Scientist: The target is a bacterial DUF1493 family protein, and the binder is a 91-residue minibinder.
Target sequence: MDIDATVHGLIEKHFWKMDNDTSLSDGDHVVLPEDMNSFLNDYSESLNVYIESFNFRRYFPNTGIWVLPNAILPEYLKTDHHKPEPLTVQMFIESAKAGRWLYD
Starting binder sequence: DELNEAKPEWNKAKVEFYNLFQAHAFEILTNEKHLALYEKAMKVYDKAEKEGKQAQDEKDPEKLEESIKKLKELIAQFNKEREELEAELNN

Folding the sequences together gives this model.
Amino acid sequence: MDIDATVHGLIEKHFWKMDNDTSLSDGDHVVLPEDMNSFLNDYSESLNVYIESFNFRRYFPNTGIWVLPNAILPEYLKTDHHKPEPLTVQMFIESAKAGRWLYD
Amino acid sequence: DELNEAKPEWNKAKVEFYNLFQAHAFEILTNEKHLALYEKAMKVYDKAEKEGKQAQDEKDPEKLEESIKKLKELIAQFNKEREELEAELNN
């Protein structure tokens, strides 16, 4: 199985054609978090990639519920204070070649 | 091709609407007029999602072209609904 072609096939299945350096977490091709979750499940299953170290909020920070201060929210509702880190198609390709997520 | 151009356009429309909702969620959910506009937009959202999925699987070139045209029209309408909601939120 060609890993490059399989990753690009999954990208087209869930999104559209993208180049290896295209980011899904920022820039002109940012995708919705729920669509990223669907892609990740398919990617991990299809390519047997161990993604336990994938930190979802690193790339898709919670903006929170605007009305409440972070101090009183449960952890999963708290606002993240960092900008999204880039998440490129190339990162998925390299992680699939390694059999595990390489970027933590 | 035309579908690979329409899909990122649809995604951009969805992201813009998502960002609007996230910025104003409490006001939208607690104001009858804003909630009605939100629900109107979501009906267009459902149609555009369905049309996009149908276009992805369509083998007939004539039907594919028709589906892409419908999707582009729904994207334009969805953006119009977002703009109407945004205008009301800024009043």
């Amino acid at each position: 199985m060609d890993i490059d072609a399989t990753v690009h096939g999954l990208i087209e299945k869930h999104f559209w054609k993208m180049d290896n350096d295209t980011s899904l977490s920022d820039g002109d091709h940012v995708v919705l978090p729920e669509d990223m979750n669907s892609f990740l499940n398919d990617y991990s299953e299809s390519l047997n990639v161990y993604i336990e170290s994938f930190n979802f909020r690193r790339y898709f920070p919670n903006t929170g519920i605007w009305v409440l201060p972070n101090a009183i929210l449960p952890e999963y509702l708290k606002t993240d204070h960092h900008k999204p880190e880039p998440l490129t198609v190339q990162m998925f390709i390299e992680s699939a070649k390694a059999g595990r997520w390489l970027y933590d | 091709d035309e579908l690979n151009e329409a899909k990122p356009e649809w995604n951009k429309a969805k992201v813009e609407f998502y960002n609007l909702f996230q910025a104003h969620a409490f006001e939208i959910l607690t104001n009858e007029k804003h909630l009605a506009l939100y629900e109107k937009a979501m009906k267009v959202y459902d149609k555009a999602e369905k049309e996009g999925k149908q276009a992805q699987d369509e083998k007939d070139p004539e039907k594919l072209e028709e589906s892409i045209k419908k999707l582009k029209e729904l994207i334009a309408q969805f953006n119009k609904e977002r703009e109407e909601l945004e205008a009301e939120l800024n009043n």
Everything we discuss, structures and outcomes alike, is computed, with binding judged by a model's score for the interface and nothing measured at the bench. Round 1 makes two replacements in the binder, Glu5Asp on helix 1 and Tyr45Arg on helix 2. How would you characterise their effect on binding to the target?

Colleague: Favourable: binding is predicted to improve, so both carry forward into the running best. Tyr45 had no steady contact with the target, whereas Arg45 forms a salt bridge with the target's Glu34. Position 5 touches nothing steadily before or after. Elsewhere, the binder's Tyr18 now also packs against target Pro33, and its Ala25 against target Ile65. The new pairing of opposite charges probably helps, but the two replacements came together, so their shares are unknown.

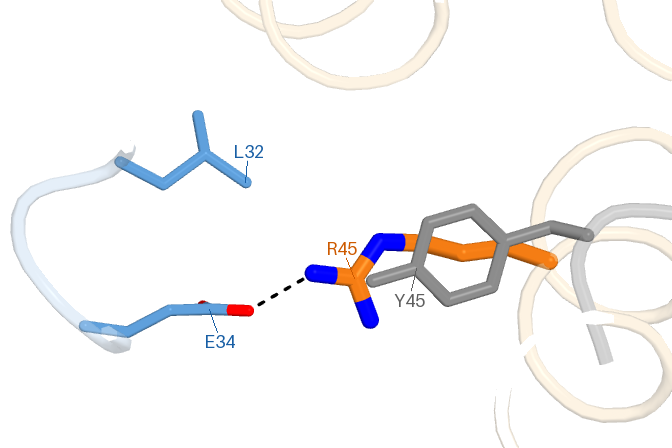
Tyr45Arg in close-up, with the old side chain gray, the new one orange and the target's Leu32 and Glu34 blue. Only one of the repeated predictions is pictured each time, with dashes for its possible hydrogen bonds; the discussion ignores those that don't recur across predictions.

Scientist: Round 2 pairs Gln22Glu with Phe26Met, both on helix 1. What do they do to affinity for the target?

Colleague: They lower it, by prediction, and the running best stays. Gln22 hydrogen-bonds to the target's Thr63, and Phe26 packs against target Val67. For the variant, the model finds no placement it trusts, so the new contacts can't be read. Glu brings a negative charge and Met gives up an aromatic ring; either might be the cause.

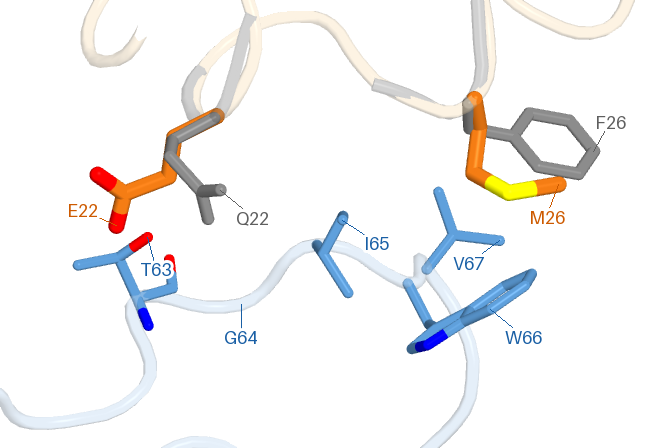
Gln22Glu and Phe26Met, laid onto the earlier design's pose, with target residues Thr63, Gly64, Ile65, Trp66 and Val67.

Scientist: Round 3 tries Val15Thr and Gln22Asn, again on helix 1. Do they weaken the interaction between binder and target?

Colleague: Yes, and the predicted loss is large, so neither is kept. Val15 packs on the target's Leu32, and Gln22 holds its hydrogen bond to target Thr63. The variant's pose is too uncertain to show what replaces them. Thr is more polar than Val, a likely poorer match for Leu32, and Asn is shorter than Gln, so it may not reach Thr63. The pair can't be untangled.

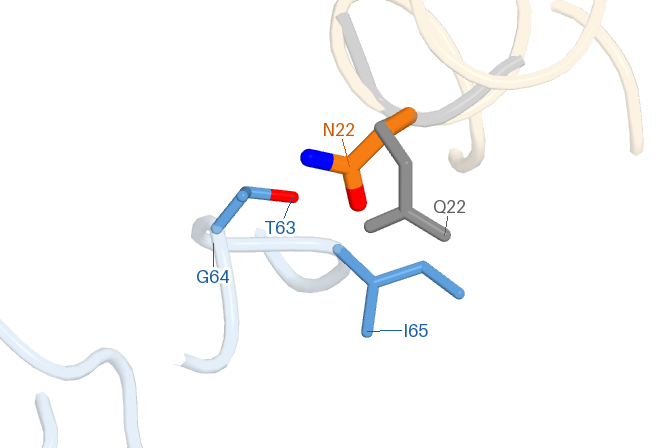
Gln22Asn, laid onto the earlier design's pose, with target residues Thr63, Gly64 and Ile65.

Scientist: Round 4 is a single replacement on helix 1, Ala25Leu. Does it reduce the binder's affinity for the target?

Colleague: No, predicted affinity seems steady. That is no gain, so Ala25 remains in the running best. Both side chains pack on the target's Ile65, which probably accepts either size of nonpolar group. The binder's Gln56 also picks up a hydrogen bond to the backbone of target Lys13, with no visible benefit in the prediction.

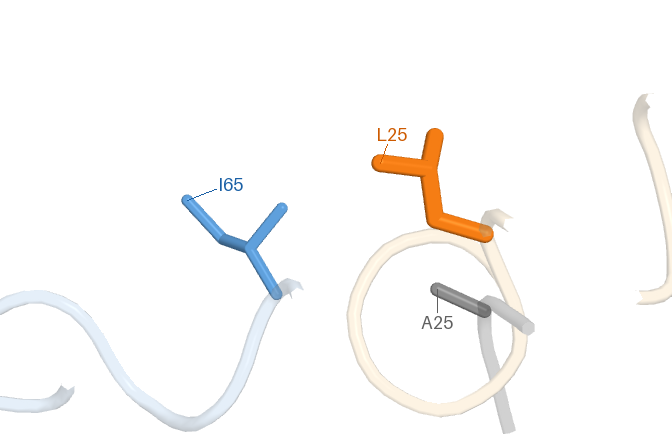
Ala25Leu in close-up, with the target's Ile65.

Scientist: Round 5 combines Tyr18Gln and Ala25Trp on helix 1. Do they improve complementarity at the interface?

Colleague: No, binding is predicted to worsen, and the running best is unchanged. Tyr18 lies against the target's Leu32 and Pro33; Gln18 leaves both and packs on target Trp66 instead. Trp25 still meets Ile65, and Gln56 again gains its bond to the Lys13 backbone. Swapping an aromatic ring for a polar side chain beside Leu32 and Pro33 is a plausible reason, though Trp25 may share the blame.

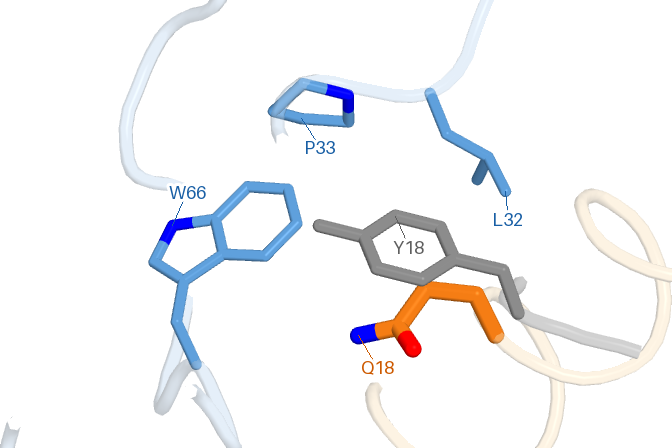
Tyr18Gln in close-up, with the target's Leu32, Pro33 and Trp66.

Scientist: Round 6 pairs Ala25Arg on helix 1 with Arg45Leu on helix 2. Is complex formation with the target favoured or disfavoured?

Colleague: Strongly disfavoured, according to the model, so both are dropped. In the running best, Ala25 packs on the target's Ile65 and Arg45 pairs with target Glu34. No reliable pose emerges for the variant. Arg puts a charge where a nonpolar residue was, and Leu cannot form a salt bridge, so both changes look unhelpful, in proportions we can't assign.

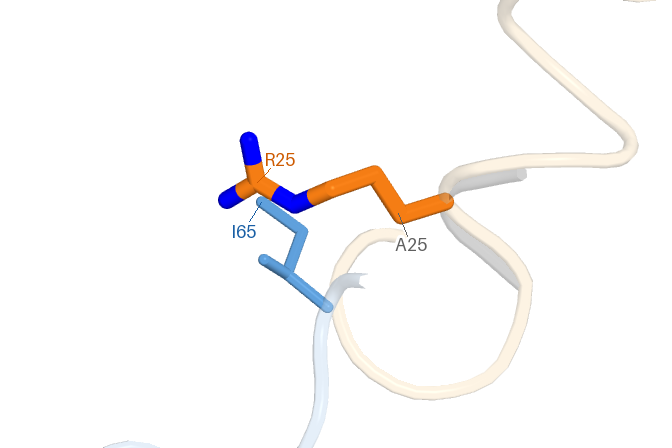
Ala25Arg, laid onto the earlier design's pose, with the target's Ile65.

Scientist: Round 7 has Tyr18Arg on helix 1 and Arg45Tyr on helix 2. How would you characterise the effect on binding?

Colleague: Unfavourable: binding is expected to suffer, and the running best holds. Arg18 still packs on the target's Leu32 and Pro33, as Tyr18 does. Tyr45, though, loses the salt bridge to target Glu34 and only grazes Leu32. The missing charge pair is the clearest difference, but the pairing of edits leaves Arg18 under suspicion too.

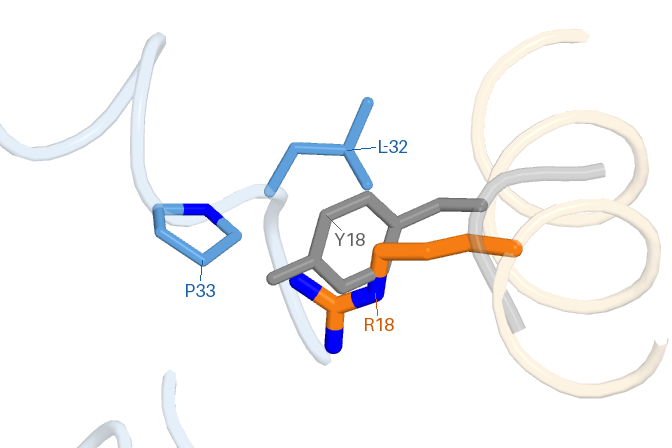
Tyr18Arg in close-up, with the target's Leu32 and Pro33.

Scientist: Round 8 joins Pro8Ala on helix 1 to Arg45Glu on helix 2. What do they do to affinity?

Colleague: The prediction is that they lower it, so neither carries forward. Ala8 keeps Pro8's packing on the target's Trp16, and the binder's Asn4 now packs there as well. Glu45 has no steady contact, and the salt bridge to target Glu34 is gone. Glu has the same negative charge as Glu34, so it can't replace that pairing, which probably matters here.

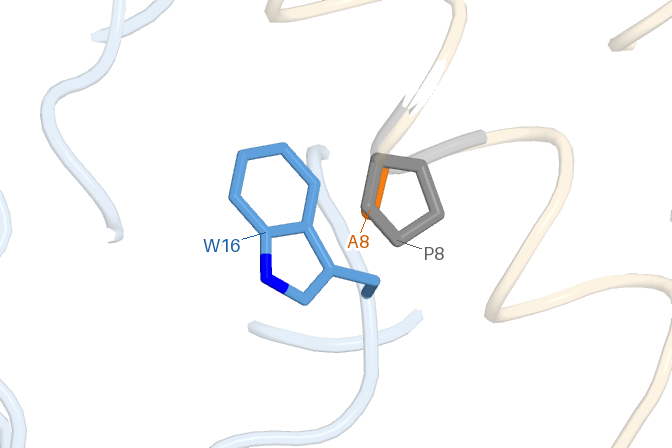
Pro8Ala in close-up, with the target's Trp16.

Scientist: Round 9 takes Lys14Arg on helix 1 with Gln56Met on helix 2. Do they weaken the interaction?

Colleague: Yes, by a wide margin in the prediction, and the running best stays. Lys14 does double duty, packing on the target's Leu32 and forming a salt bridge with target Asp35. Gln56 makes only slight contact with Glu12 and Lys13. The variant has no dependable pose. Arg keeps the positive charge, so charge alone doesn't explain the result, and the contacts don't say which replacement does the harm.

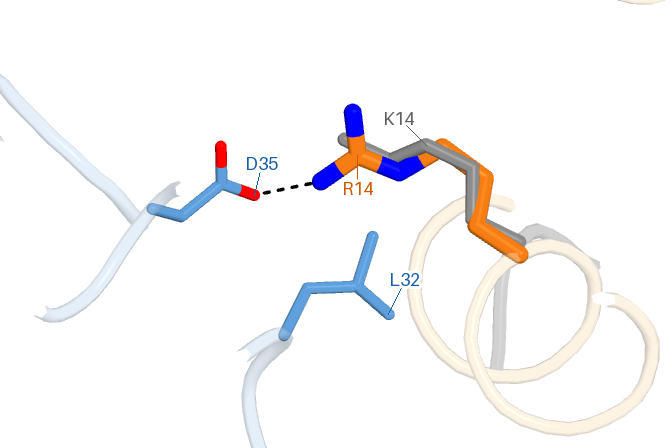
Lys14Arg in close-up, with the target's Leu32 and Asp35.

Scientist: Round 10 places two leucines on helix 1, Asn11Leu and Tyr18Leu. Do they reduce the binder's affinity for the target?

Colleague: Yes, affinity seems to decrease sharply by the model's estimate. The running best keeps Asn11, which packs on the target's Trp16 and hydrogen-bonds to the backbone of target Val30, and Tyr18, which packs on Leu32 and Pro33. The new arrangement can't be modelled with confidence. Leu's side chain cannot hydrogen-bond, so the Val30 link would be lost, a likely part of the cost.

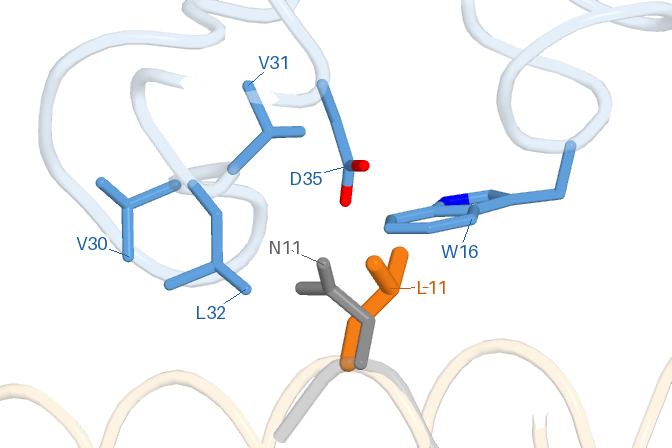
Asn11Leu, laid onto the earlier design's pose, with target residues Trp16, Val30, Val31, Leu32 and Asp35.

Scientist: Round 11 brings Val15Met and Tyr18Val, both on helix 1. Do they improve complementarity with the target?

Colleague: No, the model expects worse binding, and both are set aside. Met15 still packs on the target's Leu32, as Val15 does. Val18 merely brushes Leu32 and loses Pro33, both of which Tyr18 covers. Val is smaller than Tyr, which probably accounts for the thinner contact, though Met15 isn't cleared.

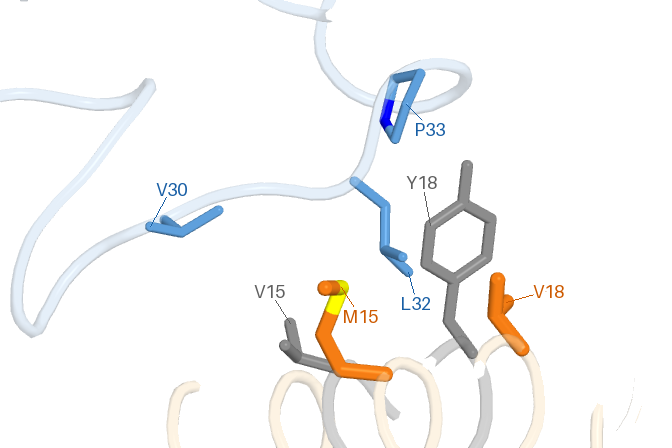
Val15Met and Tyr18Val in close-up, with the target's Val30, Leu32 and Pro33.

Scientist: Round 12 has Tyr18Lys on helix 1 and Arg45Tyr on helix 2. Is complex formation favoured or disfavoured?

Colleague: Disfavoured, and heavily, in the prediction; the running best is untouched. Tyr18's packing on the target's Leu32 and Pro33 and Arg45's salt bridge with Glu34 are both put at risk, and the model offers no firm pose for what follows. Round 7 had the same Tyr45 with Arg18 and fell less far, so Lys looks the poorer of the two at position 18. The contacts don't show why.

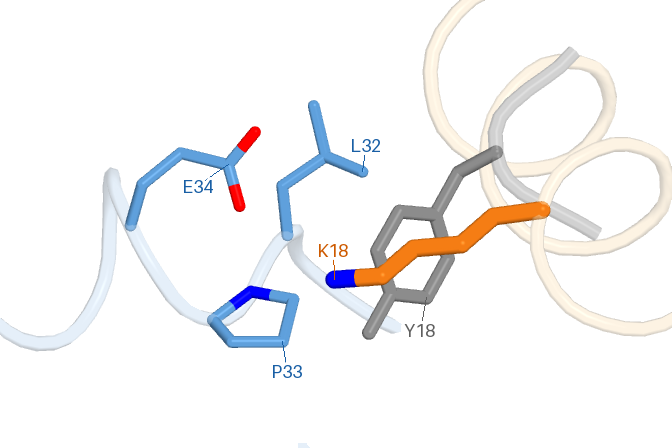
Tyr18Lys in close-up, with the target's Leu32, Pro33 and Glu34.

Scientist: Round 13 puts two aromatics on helix 1, Lys14Phe and Gln22Tyr. How would you characterise the effect on binding?

Colleague: Very unfavourable: a large loss of binding is predicted, so Lys14 and Gln22 stay. Lys14 bridges to the target's Asp35 while packing on Leu32, and Gln22 hydrogen-bonds to target Thr63. The variant's own contacts are unresolved. Phe carries no charge to pair with Asp35, a probable contributor, but Tyr22 changes at the same time.

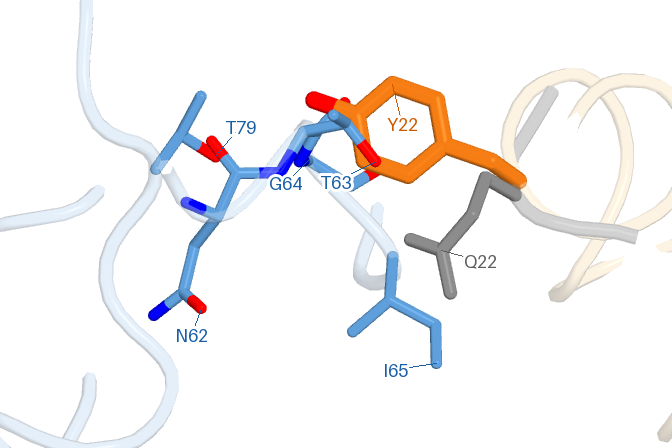
Gln22Tyr, laid onto the earlier design's pose, with target residues Asn62, Thr63, Gly64, Ile65 and Thr79.

Scientist: Round 14 is Lys14Arg alone. What does it do to affinity for the target?

Colleague: It lowers it, in the model's view, and Lys14 remains. With no second replacement, the loss belongs to this one. Arg has the charge needed for the target's Asp35, yet the model can't settle on a pose, so a positive charge is evidently not enough; Arg's larger size may be the difference. The predicted drop is smaller than in round 9, which suggests that Gln56Met added harm there.

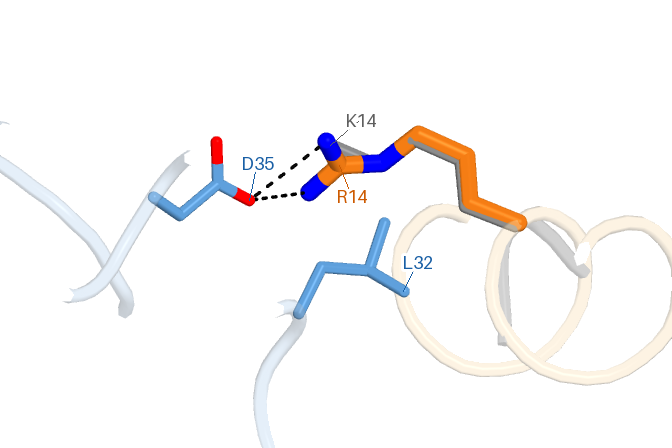
Lys14Arg in close-up, with the target's Leu32 and Asp35.

Scientist: Round 15 introduces two tryptophans on helix 1, Lys7Trp and Phe26Trp. Do they weaken the interaction between binder and target?

Colleague: Yes, greatly, by prediction, and neither is adopted. Lys7 hydrogen-bonds to the backbone of the target's Glu12 and Phe15 and packs on Trp16; Phe26 packs on target Val67. No trustworthy pose shows what the tryptophans do. Trp is bulkier than either original and lacks Lys's charge, so a poor fit is likely, at one site or both.

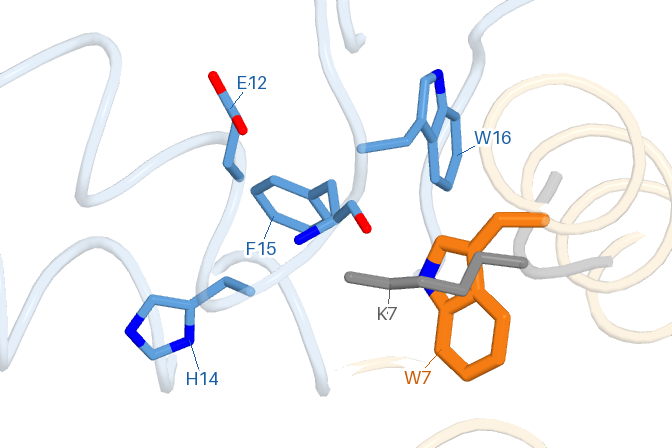
Lys7Trp in close-up, with the target's Glu12, His14, Phe15 and Trp16.

Scientist: Round 16 pairs Lys14Leu on helix 1 with Arg45Glu on helix 2. Do they reduce the binder's affinity?

Colleague: Yes, the computed affinity falls steeply, and the running best stands. Lys14 and Arg45 supply the salt bridges to the target's Asp35 and Glu34. Neither Leu nor Glu can supply the positive charge those acids need, which probably explains much of the loss, although the variant's pose is too doubtful to inspect.

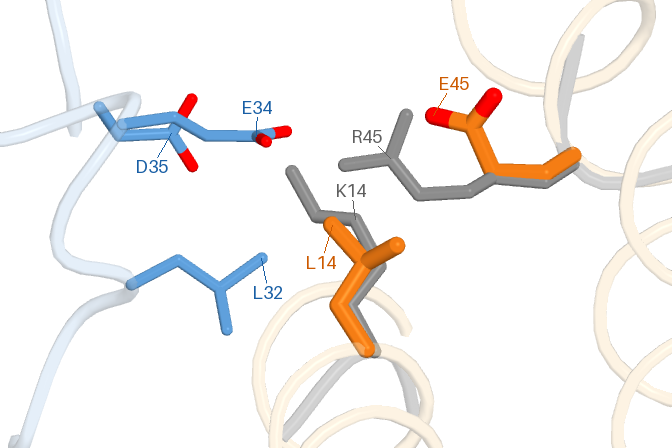
Lys14Leu and Arg45Glu, laid onto the earlier design's pose, with the target's Leu32, Glu34 and Asp35.

Scientist: Round 17 combines Pro8Gly and Lys14Tyr on helix 1. Do they improve complementarity?

Colleague: No, binding is predicted to be much worse, so both are left out. Pro8 packs on the target's Trp16, and Lys14 serves Leu32 and Asp35. Gly has no side chain to lay against Trp16, and Tyr has no positive charge for Asp35. Either could hurt, and without a confident pose the two can't be weighed.

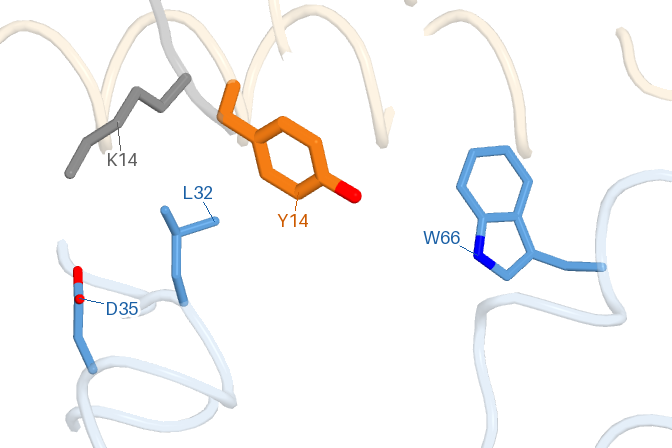
Lys14Tyr in close-up, with the target's Leu32, Asp35 and Trp66.

Scientist: Round 18 is a single replacement on helix 1, Pro8Glu. Is complex formation favoured or disfavoured?

Colleague: Favoured, by prediction, and Glu8 joins the running best. It keeps the packing on the target's Trp16 and adds a hydrogen bond to target His29, a polar partner Pro's side chain could not engage. The binder's Asn4 also gains packing and a hydrogen bond with target Glu12. One blemish is that the binder's Asp1 now sits near Glu12, negative beside negative. The polar gains probably outweigh it.

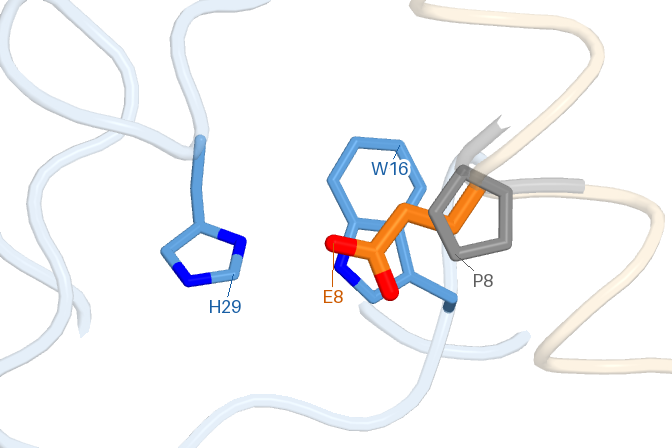
Pro8Glu in close-up, with the target's Trp16 and His29.

Scientist: Round 19 has Gly52Ala on helix 2 and Glu65Lys on helix 3. How would you characterise the effect on binding?

Colleague: Favourable: binding is predicted to improve, and both are carried forward. Neither position has a steady contact with the target before or after, so the contacts don't explain the gain, and nothing separates the two.

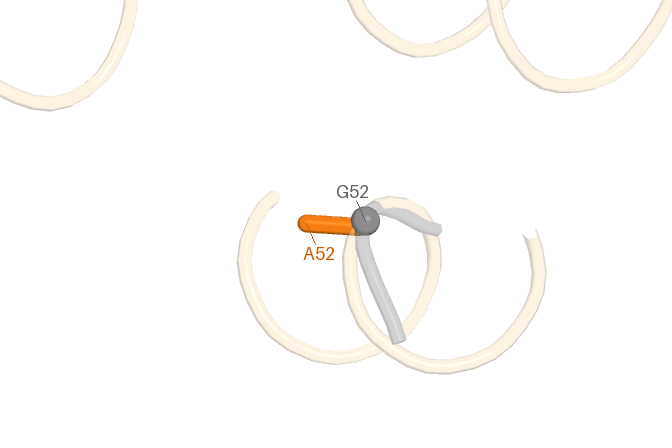
Gly52Ala in close-up, where no target residue is close enough to be drawn.

Scientist: Which design stands as the overall best?

Colleague: The one from round 19, carrying Glu5Asp, Pro8Glu, Tyr45Arg, Gly52Ala and Glu65Lys. It is predicted to bind far better than the starting design.
Final binder sequence: DELNDAKEEWNKAKVEFYNLFQAHAFEILTNEKHLALYEKAMKVRDKAEKEAKQAQDEKDPEKLKESIKKLKELIAQFNKEREELEAELNN

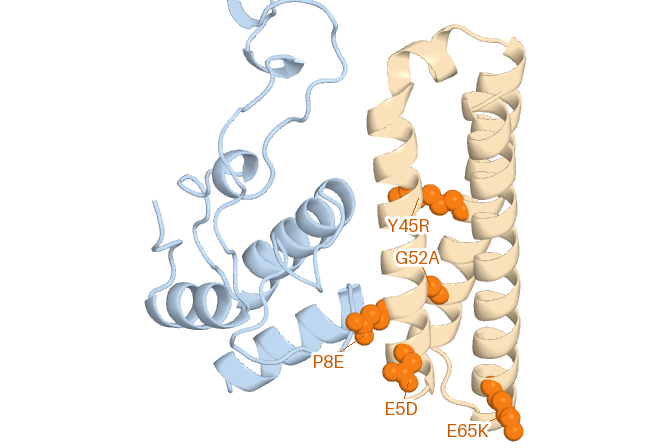
The whole final complex, with the target pale blue, the binder pale orange and the side chains that differ from the start as orange spheres.

Scientist: So what does this target want from a binder?

Colleague: The predictions favor a helix 1 that carries most of the interface, with helix 2 adding charge. Near the target's Glu12, Phe15 and Trp16, they favor Lys7, Asn11 and a Glu at position 8, which can pack on Trp16 and also bond to His29. Asn4 helps there too, though it was never varied.

Lys14 is the most demanding position. Arg alone lowers predicted binding, and Phe, Leu and Tyr all come with large losses, though always beside another replacement. At position 45, Arg suits Glu34; Leu, Tyr and Glu each appear only in losing pairs.

Around Leu32 and Pro33, keep Val15 and the aromatic Tyr18, since every substitute tried lost ground, again only in pairs. Further along, Gln22 looks right for Thr63, and Phe26 for Val67, with the same caveat. Position 25 wants a nonpolar side chain for Ile65, and Ala or Leu serves equally well.

What to avoid is losing the positive charges that face Glu34 and Asp35, or placing more negative charge near the target's acids. Asp1 near Glu12 and the binder's Glu49 near Asp35 are spots of that kind still present, and neither has been tested. Finally, round 19 is a reminder that predicted binding can shift through positions that never touch the target.